Designing a nanobody against a staphylococcal ASCH domain protein

The surface covered by this nanobody (VHH) spans strands, helices and loops of an ASCH domain-containing protein from Staphylococcus, and mixes aromatic and aliphatic side chains with acidic ones. Every structure and outcome described here is computed rather than measured.

Target sequence: MAIEDYWKTFVSHYPKYQNKPYTAWQFGVDPNKLADLVKRGIKTATTSGLAFYIADQEPLPKVGDLSMVLDAQNNPICIIKNTKVYQTPFSEVSEMHAYKEGEGDRTLNYWRTVHTDFFMKEFNSINQSFSEEEIMVCEEFECIHTF

Starting nanobody: QVQLVESGGGPVEAGGSLRLSCAASGRTDNILPYAWFRQAPGKEREFLSVLNSEDDSTSIADSVKGRFTMSRDPAKITVYLQMNGLKPEDTAVYYCAARQTTYRLGRRIVTPDFDWGQGTQVTVSS

Residues are numbered sequentially along each chain, not by an antibody scheme. All replacements are in the nanobody, and each step is compared with the baseline, the best design up to that point.

1. What does Tyr103Gly + Arg107Tyr + Phe114Tyr do in CDR3? Predicted binding is reduced. In the baseline, Tyr103 hydrogen-bonds to target Glu122, Arg107 lies against target Trp25 and forms a salt bridge with Glu139, and Phe114 only grazes the target. The variant has no reliable binding geometry. Losing the hydroxyl group or the positive charge could be responsible, but their effects cannot be separated.

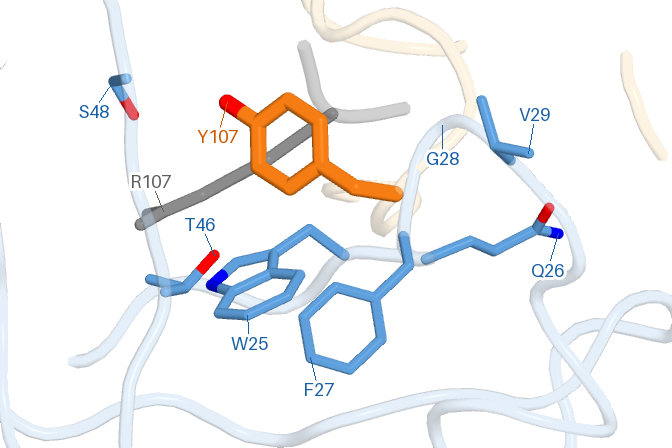
Arg107Tyr is overlaid on the earlier pose near target Trp25, Gln26 and Gly28, with the old side chain gray, the new one orange and target residues blue. Dashes in these pictures mark polar contacts in a single prediction; some don't hold up in repeat predictions, and the text doesn't count them.

2. How does Pro112Phe, also in CDR3, fare? It is disfavored by the calculation. Pro112 lightly brushes target Ile3, Glu4 and Tyr22, whereas the variant cannot be placed with confidence. A large aromatic side chain may crowd this spot.

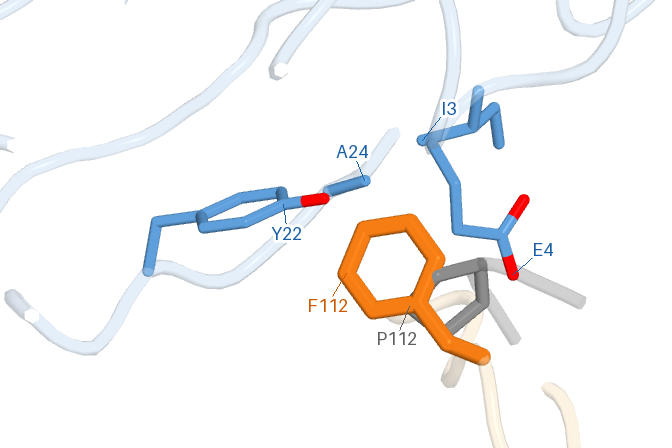
Pro112Phe is shown with target Ile3, Glu4, Tyr22 and Ala24.

3. What follows from Gly106His + Ile109Leu + Asp113Glu in CDR3? Predicted affinity decreases. Gly106 normally makes a backbone hydrogen bond with target Gly28, Ile109 rests against target Trp25, and Asp113 sits near the like-charged target Glu4. The new complex is uncertain. Histidine adds bulk and glutamate keeps the negative charge, but neither is tested alone.

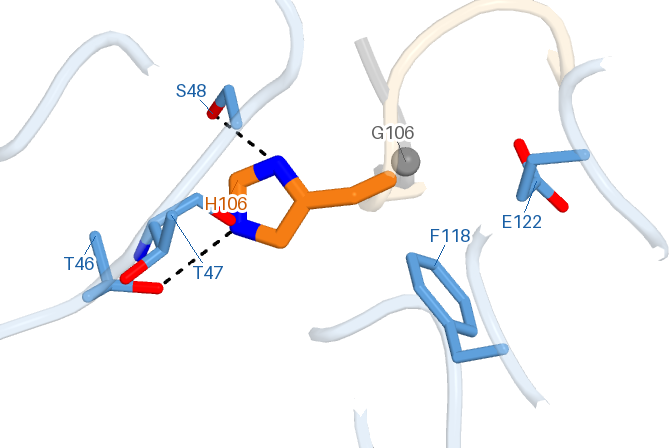
Gly106His is shown with target Thr46, Ser48, Phe118 and Glu122.

4. What is the effect of Leu105His + Arg108Leu + Phe114Asp in CDR3? Predicted binding is improved, and this becomes the baseline. Leu105 lay against target Phe52 and Tyr53. His105 keeps the Tyr53 contact and adds hydrogen bonds to Tyr53 and, through backbone, to target Ser48. Leu108 gives up arginine's side-chain hydrogen bond to target Gln26 but retains the packing and backbone pairing, while position 114 still only grazes target Ala2.

   Elsewhere, binder Arg99 trades contact with target Ile3 for a hydrogen bond to the Met1 backbone, and binder Pro112 gains a backbone bond with target Glu4. Histidine's polar ring plausibly suits a site with hydroxyl groups, though the credit belongs to the set.

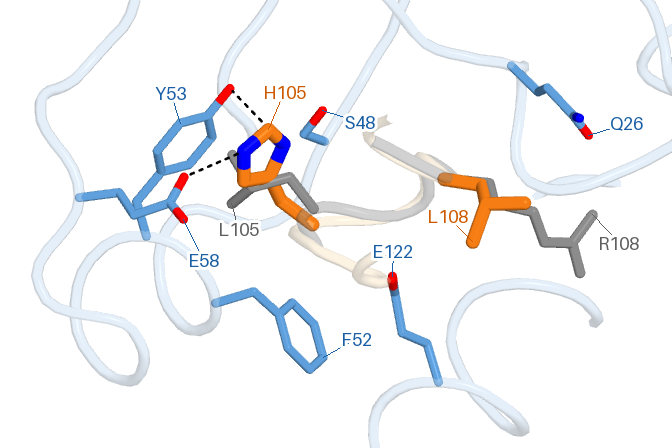
Leu105His and Arg108Leu are shown with target Gln26, Ser48, Phe52 and Tyr53.

5. How does the CDR3 combination Arg107Phe + Leu108Ile + Ile109Pro compare? It is predicted to be strongly deleterious. These positions run along target Trp25 and Gln26, and the variant finds no dependable fit. Phenylalanine cannot form the salt bridge to target Glu139, and proline may distort the backbone beside the pairing with Gln26.

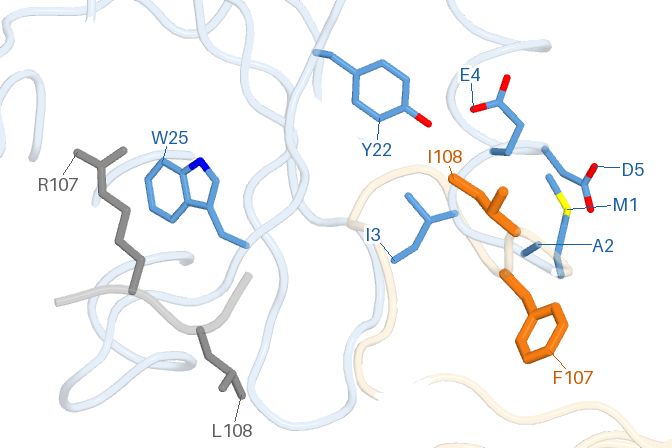
Arg107Phe and Leu108Ile are overlaid on the earlier pose, with target Met1, Ile3, Tyr22 and Trp25 drawn.

6. What happens with Gly106Gln in CDR3? Predicted affinity decreases sharply. The backbone of Gly106 hydrogen-bonds to target Gly28 and, in this baseline, Glu122. With glutamine, the binding mode is unresolved. This single replacement suggests that the loop needs glycine's small size or backbone freedom, consistent with step 3.

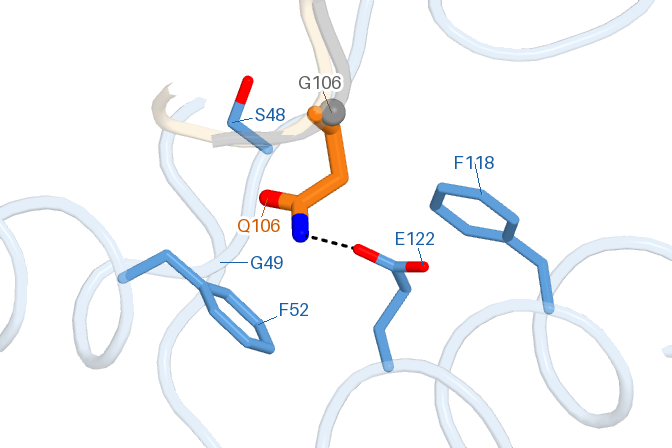
Gly106Gln is shown with target Ser48, Phe52, Phe118 and Glu122.

7. Where does Val110Tyr + Thr111Phe + Asp114Ser in CDR3 lead? The calculation strongly disfavors it. Val110 nestles among target Ile3, Leu70 and Asn74 and pairs its backbone with Ala24, while the other two positions are peripheral. No trustworthy complex emerges. Tyrosine may be too big for valine's niche, although its companions could also contribute.

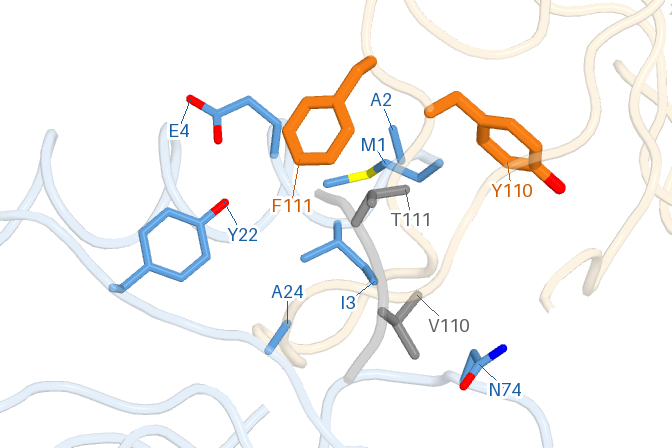
Val110Tyr and Thr111Phe are overlaid on the earlier pose near target Ile3, Ala24 and Asn74.

8. What does Arg107Phe + Leu108Tyr + Pro112Ile bring to CDR3? Predicted binding is greatly reduced, and the variant's placement is uncertain. The charge facing target Glu139 is removed again, and the residue against target Gln26 grows larger. The set also replaces Pro112, which here lies against target Ile3 and Tyr22. Any of these could matter.

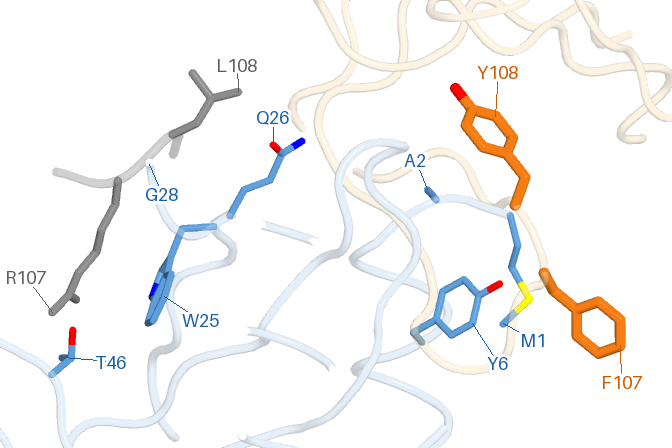
Arg107Phe and Leu108Tyr are overlaid on the earlier pose near target Trp25, Gln26 and Gly28.

9. How does Tyr34Phe in CDR1 fare? Predicted affinity falls steeply. Tyr34 makes only glancing contact with target Ala2, yet without its hydroxyl group the nanobody is no longer placed reliably. The interface contacts do not explain this result.

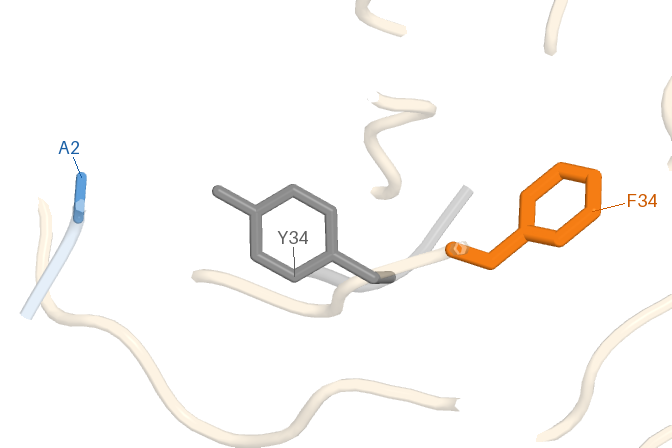
Tyr34Phe is shown with target Ala2.

10. What comes of Pro33Glu + Arg107Lys + Asp113Phe, across CDR1 and CDR3? The combination is predicted to be beneficial and is carried forward. Lys107 preserves the contact with target Trp25 and the salt bridge to Glu139, while position 33 has no stable contact before or after. Phe113 lies against target Glu4, where aspartate had placed a like charge, and binder Arg99 now forms a salt bridge with that glutamate.

    Relief of repulsion is a plausible contributor, though it is not isolated. The gain comes despite losing the Arg99 bond to target Met1, the Val110 contact with target Asn74 and the Pro112 bond to target Glu4.

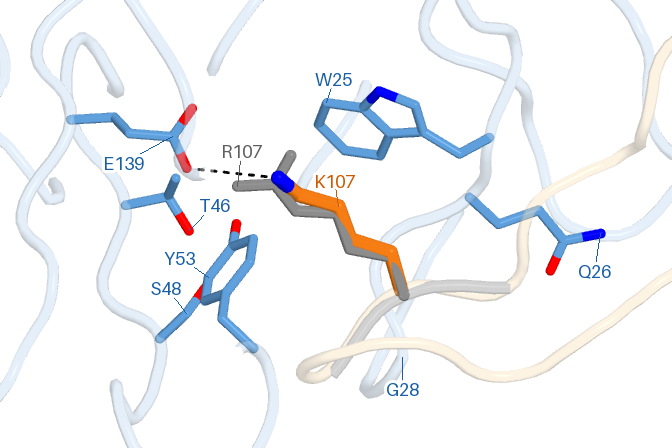
Arg107Lys is shown with target Trp25, Gln26 and Glu139.

11. What is the effect of Leu32Phe + Val50Ile + Phe113Leu, one in each CDR? Predicted binding is reduced. Phe32 presses against target Ile3 and Asn74, and Ile50 against target Ala2, where their predecessors made only light contact. Leu113, however, loses phenylalanine's contact with target Glu4. That loss may outweigh the gains, and added packing does not guarantee a better prediction.

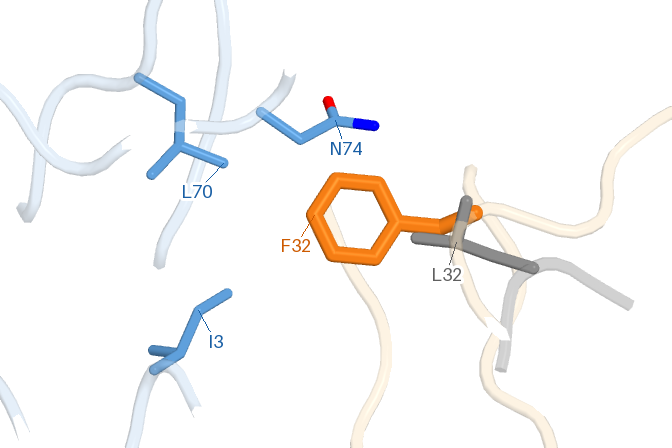
Leu32Phe is shown with target Ile3, Leu70 and Asn74.

12. What does Asn30Glu do in CDR1? It is predicted to be essentially neutral, so the baseline stays. Neither side chain contacts the target consistently, which probably explains why the added charge matters little.

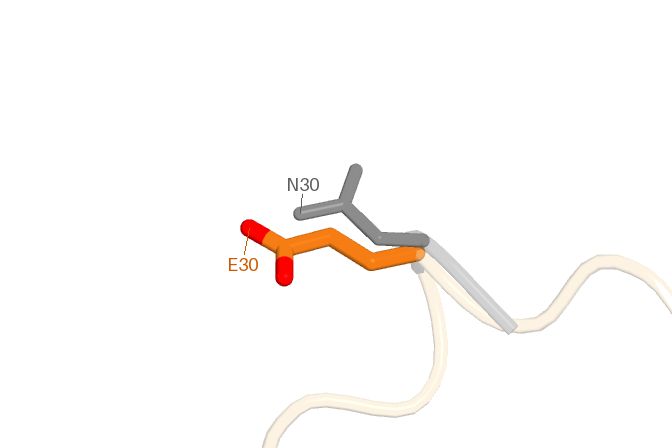
Asn30Glu is shown, with no target residue near enough to draw.

13. How does Pro112Gly in CDR3 compare? Predicted affinity increases, making this the new baseline. By now Pro112 has no persistent target contact, and glycine has none either, but framework residue Phe47 gains contact with target Met1. The benefit is presumably indirect, perhaps from a more flexible loop. A preference for little bulk would also fit steps 2 and 8.

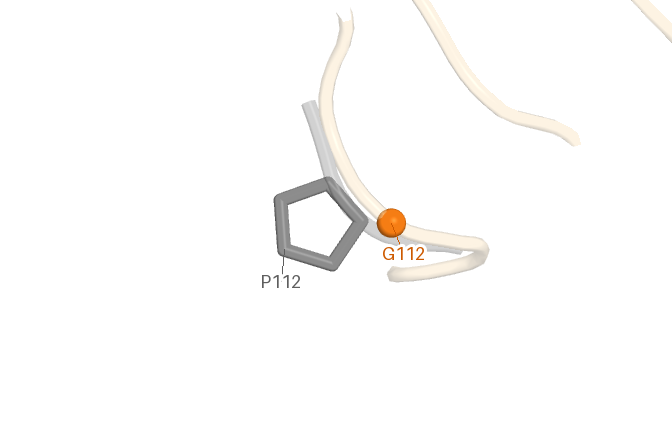
Pro112Gly is shown, with no target residue in drawing range.

14. What follows from Glu33Tyr + His105Gly + Lys107Arg, across CDR1 and CDR3? The set is strongly disfavored by the calculation. His105 was hydrogen-bonded to target Tyr53 and lay against Tyr53 and Glu58, whereas Gly105 merely skims target Ser48 and Phe52. Arg107 keeps lysine's contacts, and Tyr33 just brushes target Asn74. Removing the histidine ring is therefore the likeliest cause, though not an isolated one.

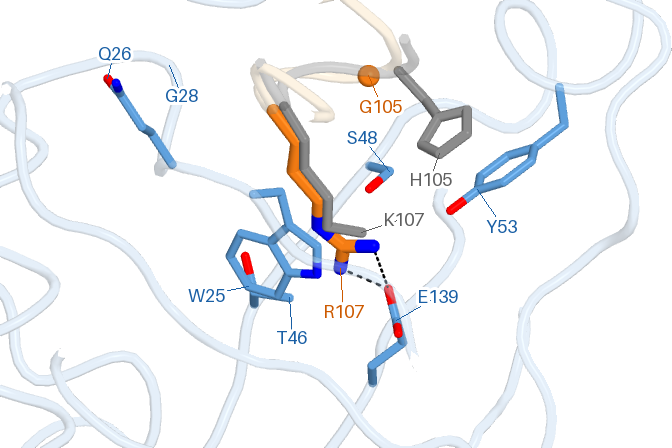
Lys107Arg and His105Gly are shown with target Trp25, Ser48, Tyr53 and Glu139.

15. What happens with Ser59Pro + Tyr103Leu + His105Glu, across CDR2 and CDR3? Predicted binding is much reduced, with no convincing arrangement of the complex. Leucine cannot supply Tyr103's hydrogen bond to target Glu122, and glutamate would bring a negative charge close to target Glu58. Ser59 has no lasting target contact, but proline could alter its loop.

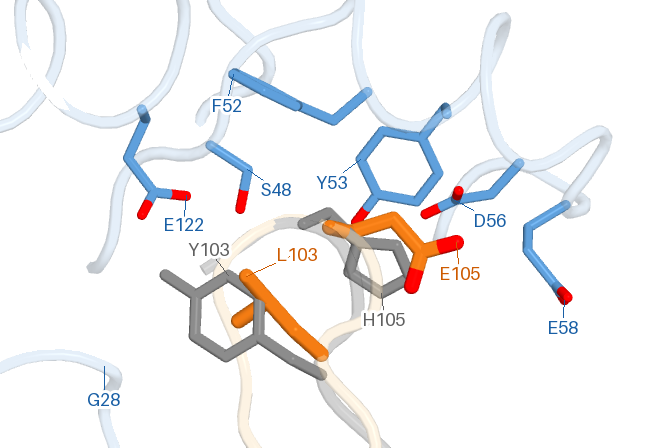
His105Glu and Tyr103Leu are shown with target Tyr53, Asp56, Glu58 and Glu122.

16. What does Arg99His do in CDR3? It is predicted to be highly deleterious. Arg99 forms a salt bridge with target Glu4, and the variant has no well-defined position on the target. Histidine is shorter and usually uncharged, so it probably cannot sustain that pairing.

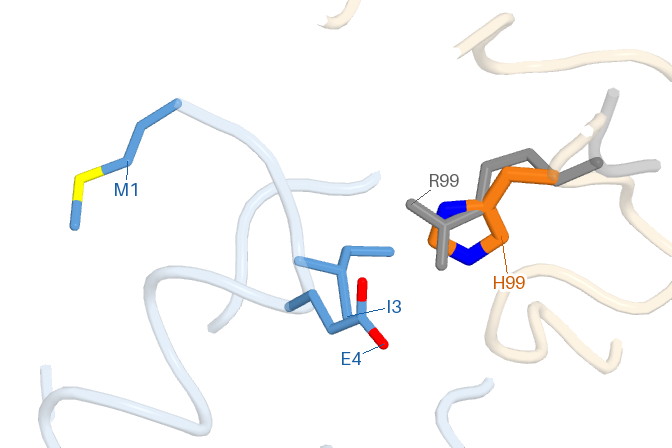
Arg99His is shown with target Met1, Ile3 and Glu4.

The best design overall comes from step 13 and carries Pro33Glu + Leu105His + Arg107Lys + Arg108Leu + Pro112Gly + Asp113Phe + Phe114Asp. Its predicted binding is greatly improved over the start, and its interface is modelled with confidence.

Final nanobody: QVQLVESGGGPVEAGGSLRLSCAASGRTDNILEYAWFRQAPGKEREFLSVLNSEDDSTSIADSVKGRFTMSRDPAKITVYLQMNGLKPEDTAVYYCAARQTTYRHGKLIVTGFDDWGQGTQVTVSS

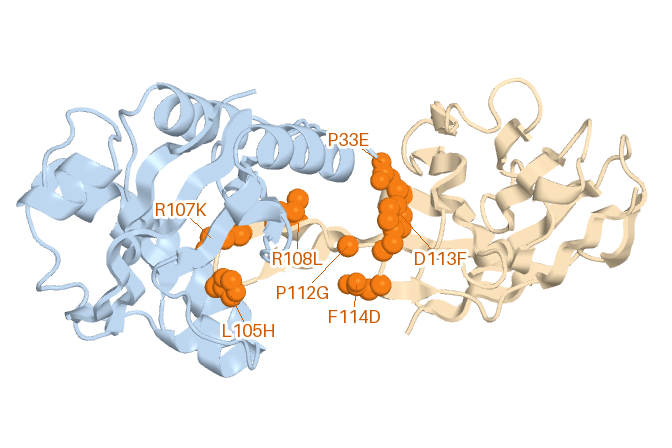
The final complex shows the target in pale blue, the nanobody in pale orange and side chains differing from the start as orange spheres.

What does this target want from a binder? The predictions favor an interface carried by CDR3, with positive side chains meeting the target's acids: Arg99 with Glu4, Arg104 with Glu58 (a pairing never varied), and lysine or arginine at 107 with Glu139. The best design also offers hydrogen-bonding rings, Tyr103 to target Glu122 and His105 to target Tyr53.

Binder Gly106, Leu108 and Val110 pair their backbones with target Gly28, Gln26 and Ala24. Along this stretch, the predictions favor glycine at 106 and moderately sized aliphatic side chains at 108 to 110, with Ile109 against target Trp25 and Val110 against target Ile3 and Leu70. They also favor glycine at 112 and tyrosine at 34, while framework Phe47 meets target Met1.

The clearest things to avoid, from single replacements, are glutamine at 106, phenylalanine at 112 or 34, and histidine at 99. Combined replacements suggest, less firmly, avoiding aromatic residues at 107, 108 and 110, proline at 109, loss of the rings at 103 and 105, and negative charge at 105 or 113.